# Fitting a nanobody to a YezG family immunity protein

How can a binder cover nonpolar side chains while satisfying the charges around them? This site on a YezG family immunity protein from Eubacteriales mixes aromatic and aliphatic residues with lysine, arginine and glutamate, which are costly to remove from water without a partner.

Target sequence: MMNDKIYQLIFDAVSDFLPEEWTDLIVYLEHGEEAYSYCFYVKTHGKYIKCFDLNIPEEKLLAAFARIEKKVSTERNKLDKCWSNMTMIIDGNGNMKTDFDYTDLSRGNYHYKKAWKKKYLV

Starting nanobody: EVQLVESGGGTVQPGGSLRLSCEVSGTTGFILLMGWDRQAPGKQRELVATIISDGTTYYADSVKGRFAISRDKDKNTVYLEMNNLKPEDTAVYYCDVITRDPSTGRLSHSWGQGTQVTVSS

This is the structural model for those sequences.
Amino acid sequence: MMNDKIYQLIFDAVSDFLPEEWTDLIVYLEHGEEAYSYCFYVKTHGKYIKCFDLNIPEEKLLAAFARIEKKVSTERNKLDKCWSNMTMIIDGNGNMKTDFDYTDLSRGNYHYKKAWKKKYLV
Amino acid sequence: EVQLVESGGGTVQPGGSLRLSCEVSGTTGFILLMGWDRQAPGKQRELVATIISDGTTYYADSVKGRFAISRDKDKNTVYLEMNNLKPEDTAVYYCDVITRDPSTGRLSHSWGQGTQVTVSS
């Protein structure tokens, strides 16, 4: 189980980037052995917008993701079985949940990402 | 191929000071973040201090006001100045770096081997 404080750290790291009016936040945290790939989607005015399409300088997003990754990797390394993807969901009512995936993504993630988008960006 | 070389650890009395250094070499990517973690015996590894590429710093609450992180961009070196050291600061201190591959955009996280800091009378 991940430390509950990490979820607040994730939200705090991205909250300044969110548009003034938003309803849902979906965070995608993919981990490999030596590399990682993070993004988030925010629902605003009925549409999901990827973080890289929010007119935020890319370096600022990547720096925030680096702060998240430093803490997340520390907590992930404490687990007996390491997840390959974590999805953090904050809905329009303020409820938060997390889903963990253990699918082996070391050889590619194209099909995984496609299914993930269909599952979560509803 | 990223190499992190830590130095400056040692034994000091309570109230003393140490300065840790970590030189990063072998990177082909842009350095986004440099920092220090620590792990005391029987405890979980914890974040101590972080400096990111725009100069912003972050500190664990337990070290705020006593520790200062800084970076020399010309040498790819990060420093941790530790003042007013306490027995609870005793730990192995690990330097780390996060880099971005300019061709793929992928991020990588590398750690050093650690340097021992011991605070005892």
């Amino acid at each position: 189980m991940m430390n509950d404080k990490i979820y607040q750290l994730i939200f705090d790291a991205v909250s300044d980037f969110l548009p003034e009016e938003w309803t849902d936040l979906i965070v995608y945290l993919e981990h490999g052995e030596e590399a990682y790939s993070y993004c988030f989607y925010v629902k605003t005015h009925g549409k999901y917008i990827k973080c890289f399409d929010l007119n935020i300088p890319e370096e600022k997003l990547l720096a925030a993701f680096a702060r998240i990754e430093k803490k997340v990797s520390t907590e992930r390394n404490k687990l007996d079985k390491c997840w390959s993807n974590m999805t953090m969901i904050i809905d329009g009512n303020g409820n938060m949940k997390t889903d963990f995936d253990y699918t082996d993504l070391s050889r590619g993630n194209y099909h995984y990402k496609k299914a993930w988008k269909k599952k979560y960006l509803v | 191929e990223v190499q992190l070389v830590e130095s400056g650890g040692g034994t000091v009395q309570p109230g003393g000071s140490l300065r840790l250094s970590c030189e990063v070499s072998g990177t082909t990517g842009f350095i986004l973040l440099m920092g220090w973690d620590r792990q005391a015996p029987g405890k979980q590894r914890e974040l101590v201090a972080t400096i990111i590429s725009d100069g912003t710093t972050y500190y664990a609450d337990s070290v705020k006001g006593r520790f200062a992180i800084s970076r020399d961009k010309d040498k790819n070196t990060v420093y941790l100045e530790m003042n007013n050291l306490k027995p609870e600061d005793t730990a192995v201190y690990y330097c780390d770096v996060i880099t971005r591959d300019p061709s793929t955009g992928r991020l990588s996280h590398s750690w050093g081997q650690g340097t021992q800091v011991t605070v005892s009378s």

Every structure and binding outcome here is computed rather than measured. Residues are numbered sequentially along each chain, not by an antibody scheme. Each candidate is made from, and compared with, the current lead. At first this is the starting nanobody, which has no reliably predicted position on the target.

## Candidate 1

Is the Y58->E variant expected to be a tighter or a looser binder than the starting design?

Prediction: Tighter. The nanobody now has a defined placement, with its E58, in CDR2, forming a salt bridge to target K71. Pairing a carboxylate with this helical lysine plausibly helps anchor it. The candidate becomes the current lead.

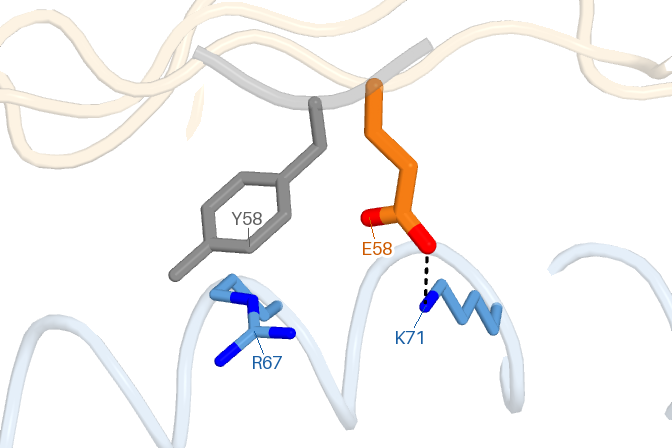
Y58->E beside target R67 and K71, with the old side chain gray, the new one orange and target residues blue. Dashes in these pictures mark polar contacts in a single prediction; the description keeps to bonds found in a majority of the models.

## Candidate 2

Do G35->S, E58->M, D96->N and S108->F give better predicted affinity than the current lead has?

Prediction: No, poorer affinity, and the placement becomes uncertain. In the lead, binder E58 and D96 pair with target K71 and K70, binder G35 grazes K70, and binder S108 hydrogen-bonds to the backbone of target E34. Removing both acids is a likely cause, though no edit is isolated. The lead stands.

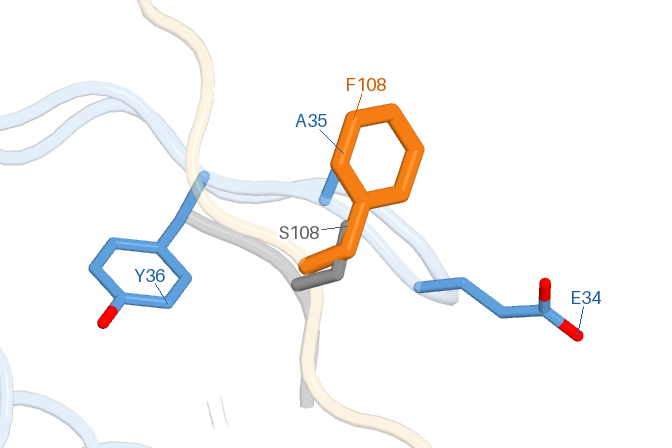
S108->F beside target E34, A35 and Y36.

## Candidate 3

True or false: G105->Y would cost the binder some of its modelled binding.

Prediction: False; it gains binding. Glycine at this CDR3 position makes no lasting contact. Tyrosine lies against target F52, E58 and L62 and hydrogen-bonds to that glutamate. A ring tipped with a hydroxyl seems well suited to this partly oily, partly acidic patch. The edit is kept.

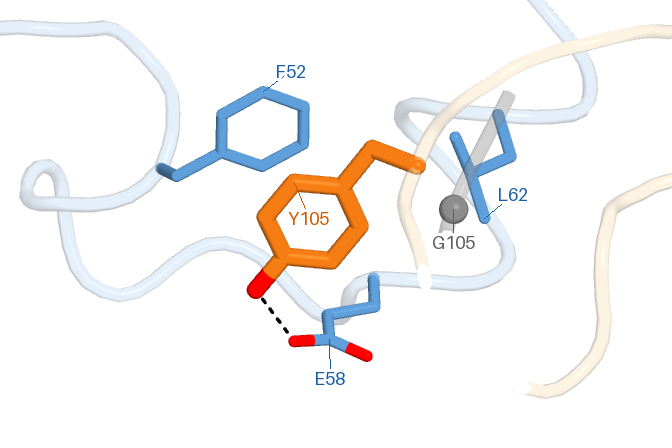
G105->Y beside target F52, E58 and L62.

## Candidate 4

Does I98->P improve or worsen computed binding?

Prediction: Worsens it. I98 in CDR3 rests on target A66 and K70, whereas proline only brushes target Y36. The nanobody shifts, gaining contacts such as a hydrogen bond from its S53 to target E59, but its L32, L33 and I52 leave target A66, K70 and R67 respectively. Proline's constrained backbone may disturb the fit, and the edit is dropped.

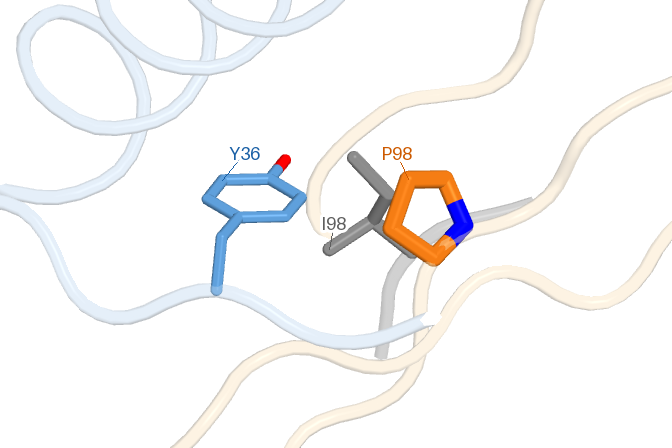
I98->P near target Y36, with the old binder laid onto the new pose.

## Candidate 5

How does F30->P classify in the model: affinity-enhancing, affinity-reducing or affinity-neutral?

Prediction: Affinity-enhancing. Neither residue at this CDR1 position keeps a contact with the target, although nearby L33 gains packing against target R67. Proline may favor a useful loop shape, but direct contacts do not explain the gain. The edit joins the lead.

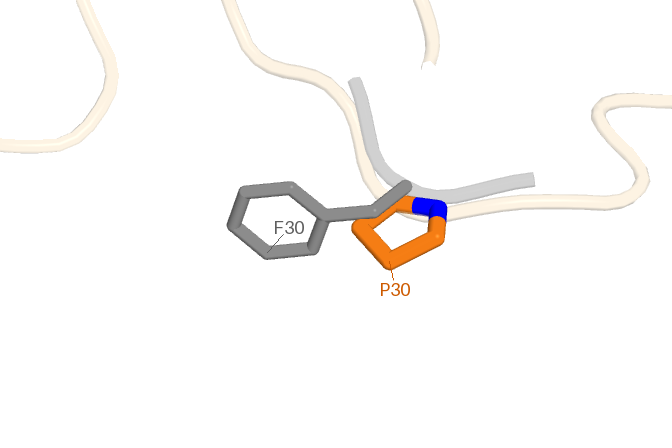
F30->P, with no target residue close enough to be drawn.

## Candidate 6

Is modelled binding preserved in the H109->F variant?

Prediction: No, it is greatly reduced. H109 in CDR3 sits against target Y36, E69 and K70 and hydrogen-bonds to E69. With phenylalanine, no dependable complex emerges. The new ring cannot supply that bond, suggesting that aromatic bulk alone is inadequate among these charges. Histidine stays.

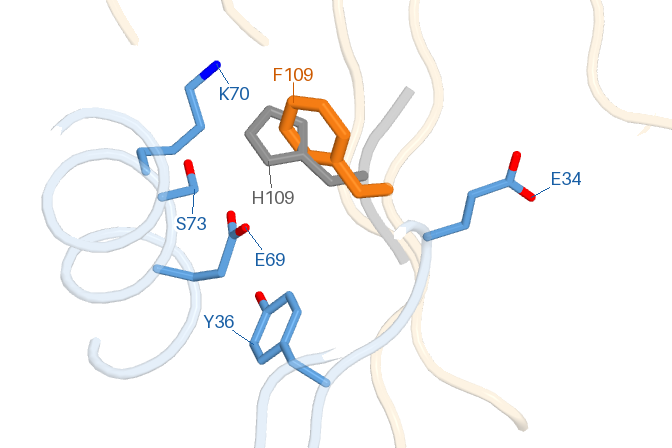
H109->F beside target E34, Y36, E69, K70 and S73.

## Candidate 7

With E58->Q and Y105->I, is the nanobody expected to be a tighter or a looser binder?

Prediction: Looser. Binder E58 has salt bridges to target R67 and K71; neutral glutamine merely rests against R67. Binder I105 still meets target F52 and L62 but lacks tyrosine's packing and hydrogen bond with target E58. Either loss could matter, and neither edit is kept.

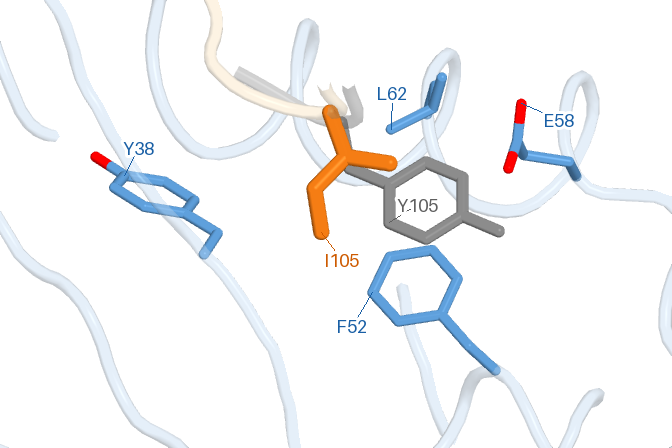
Y105->I beside target Y38, F52, E58 and L62.

## Candidate 8

Does Y105->D give better computed affinity than the current lead has?

Prediction: No, much poorer affinity. Aspartate holds none of tyrosine's contacts with target F52, E58 and L62. It is probably too short, and the target glutamate may repel it. Binder L32 also leaves target A66, while binder L107 trades target F65 for L62. Tyrosine stays.

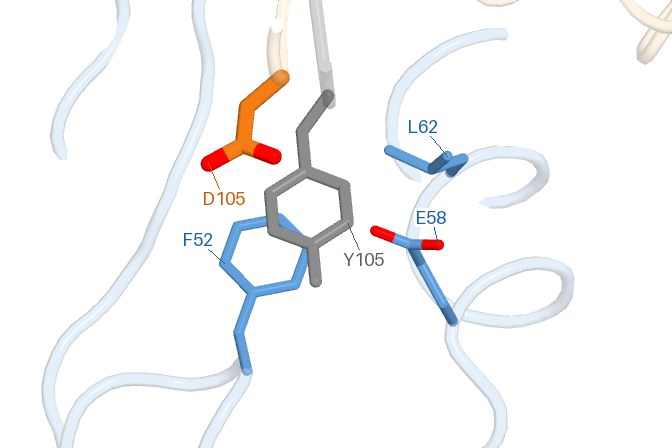
Y105->D beside target F52, E58 and L62.

## Candidate 9

True or false: E58->W with L107->F would cost some predicted binding.

Prediction: True, much binding is lost, and the nanobody cannot be placed reliably. Tryptophan removes the charge that pairs with target R67 and K71. In CDR3, L107 nestles against target Y36 and F65 and makes a backbone-to-backbone hydrogen bond with Y36, an arrangement that a bulkier ring might disrupt. The effects cannot be separated, and both edits are discarded.

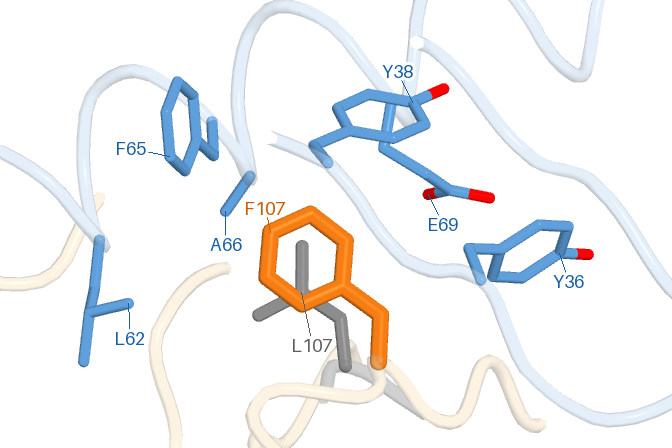
L107->F among target Y36, Y38, L62, F65, A66 and E69.

## Candidate 10

Do the CDR3 edits D96->E, R100->K, Y105->N and R106->F improve or worsen modelled binding?

Prediction: They worsen it. Binder E96 keeps the salt bridge to target K70, and binder F106 packs against target A35, Y36 and S37, which arginine only skims. However, binder K100 and N105 lose the salt bridge and hydrogen bond to target E58. Binder L33 and T50 also leave K70, and binder E58 loses its bridge to target R67. These losses apparently outweigh the new packing, so the lead is unchanged.

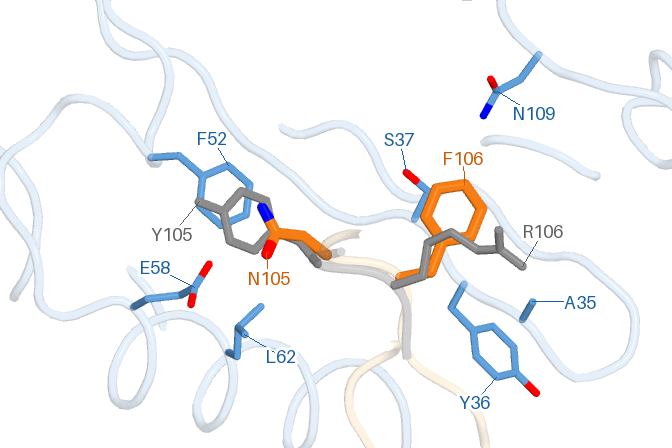
Y105->N and R106->F near target A35, Y36, S37, F52, E58 and L62.

## Candidate 11

Is D101->I with S108->R computed to be affinity-enhancing, affinity-reducing or affinity-neutral?

Prediction: Affinity-enhancing. In CDR3, D101 has no stable partner, whereas isoleucine reaches target A35. Binder R108, like the serine before it, only grazes target E34 and Y36. Binder I98 and W111 gain packing against target E69 and S73 respectively, while binder Y105 leaves target L62. The added packing may help, but neither edit can take sole credit. Both carry forward.

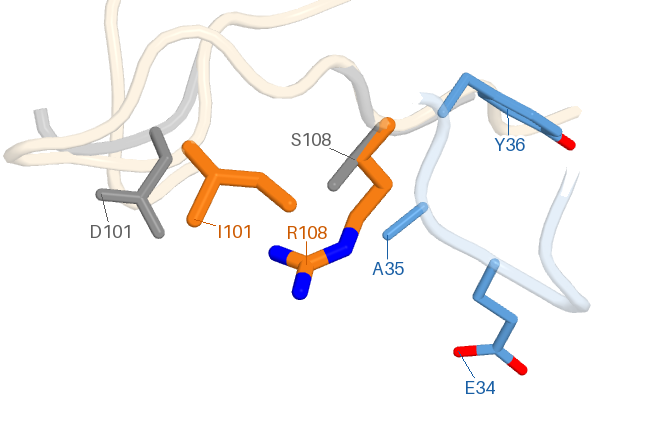
S108->R and D101->I near target E34, A35 and Y36.

## Candidate 12

Is predicted binding preserved with L33->I, G35->E, Y105->I and L107->I?

Prediction: No, it falls sharply, leaving no trustworthy placement. In the lead's CDR1, L33 covers target A66, R67 and K70, and G35 lightly touches K70. Binder Y105 hydrogen-bonds to target E58, and binder L107 pairs with the backbone of target Y36. Losing the hydroxyl, crowding the glycine site or branching close to the backbone could each contribute. None of the edits is kept.

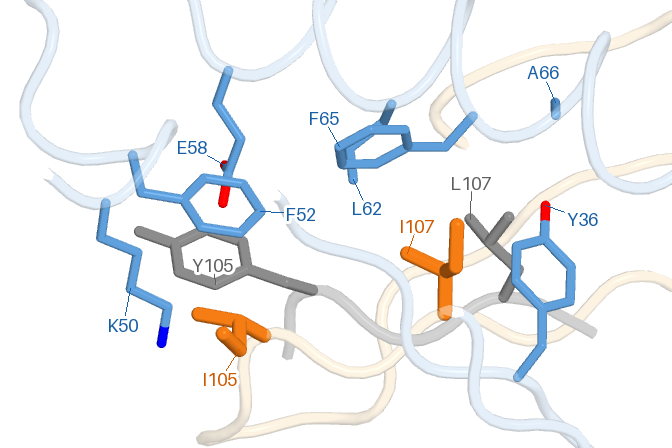
L107->I and Y105->I near target Y36, F52, E58, L62 and F65.

## Candidate 13

Do L32->I, I52->T, I98->V and P102->G make a tighter or a looser binder in the model?

Prediction: Tighter. In CDR1, I32 keeps target L62 and exchanges A66 for A63. In CDR2, T52 retains packing against target R67, adds a hydrogen bond to it and reaches A63. In CDR3, V98 keeps target A66 and trades E69 and K70 for Y36; position 102 makes no steady contact either way.

Binder S53 now packs against target E59, and binder D54 meets A63 and forms a salt bridge with R67. Binder E58 loses its bridge to R67, and binder Q44 and I101 leave target K78 and A35. A closer CDR2 fit may explain the gain, which belongs to the edits as a group. All four carry forward.

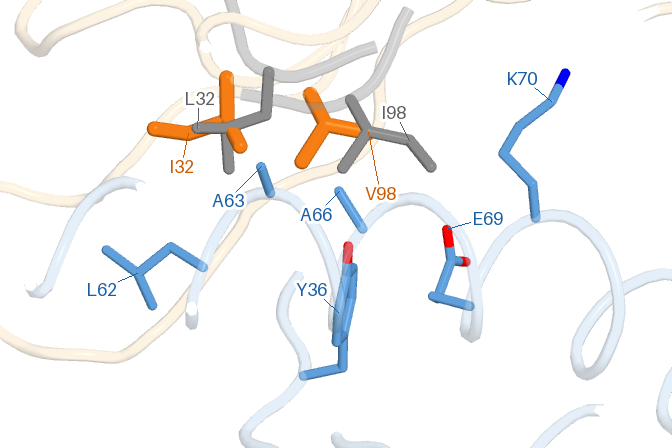
I98->V and L32->I near target Y36, L62, A63, A66, E69 and K70.

## Candidate 14

Do L33->A and R106->N give better expected affinity than the current lead has?

Prediction: No, about equal affinity. Binder L33 lies against target A66, R67 and K70, while alanine only skims A66 and K70. Binder position 106 swaps a salt bridge with target E30 for a hydrogen bond to S37. Binder Q44 regains target K78, but other contacts go, including binder D37's bridge to K70. The contacts do not clearly explain the tie, and the lead stands.

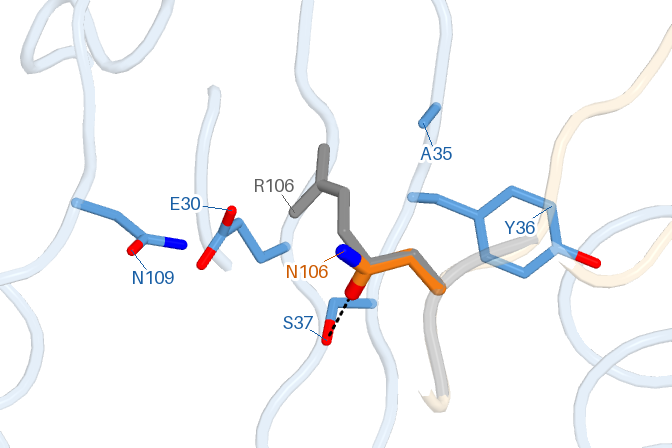
R106->N near target E30, A35, Y36, S37 and N109.

## Candidate 15

True or false: E58->D, V98->I, Y105->L and H109->R would cost some computed binding.

Prediction: True, and the loss is large. Binder D58 still pairs with target K71 but leaves R67, and binder I98 keeps valine's partners. Binder L105 retains packing without the hydrogen bond to target E58. Binder R109 forms a salt bridge with target E69 and a hydrogen bond to S73, but brings positive charge close to K70, where histidine packs. That repulsion and the missing tyrosine hydroxyl are plausible causes. The edits are dropped.

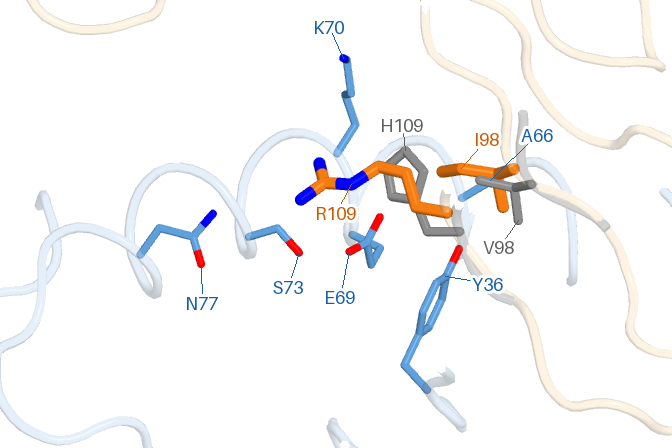
H109->R and V98->I near target Y36, A66, E69, K70, S73 and N77.

## What does this target want from a binder?

Candidate 13 is the best overall, with a confidently modelled interface and far better predicted binding than the start. It carries F30->P, L32->I, I52->T, Y58->E, I98->V, D101->I, P102->G, G105->Y and S108->R.

Final sequence: EVQLVESGGGTVQPGGSLRLSCEVSGTTGPIILMGWDRQAPGKQRELVATITSDGTTEYADSVKGRFAISRDKDKNTVYLEMNNLKPEDTAVYYCDVVTRIGSTYRLRHSWGQGTQVTVSS

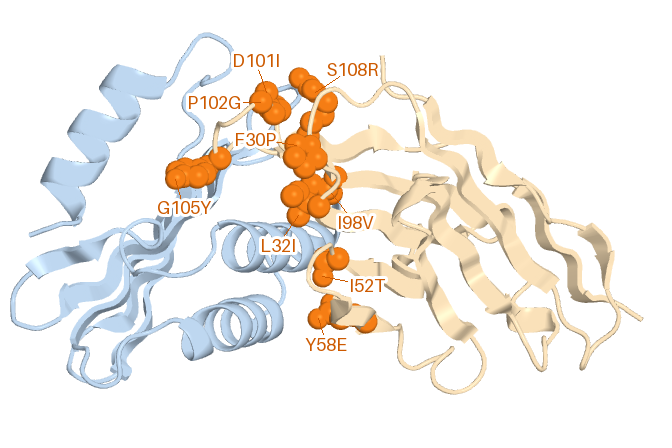
The final complex, with the target pale blue, the binder pale orange and side chains that differ from the start as orange spheres.

The predictions favor acids facing the target's basic helix: binder D54 at R67, D37 and D96 at K70, and E58 at K71. Conversely, binder R100 and R106 meet target E58 and E30, although a variant lacking R106 fares about equally. Aliphatic binder residues at 32, 98 and 107 cover target Y36, L62, A63 and A66, with L107 adding a backbone hydrogen bond.

They also favor rings that can hydrogen-bond: binder Y105 beside target F52 and E58, and binder H109 beside target E69. Single edits support these choices, along with binder E58 and P30; the rest rely on grouped edits or modelled contacts.

In the binder, the predictions disfavor proline at 98, aspartate at 105 and phenylalanine at 109. Less certainly, they argue against removing the acid at 58 or placing a positive charge next to target K70.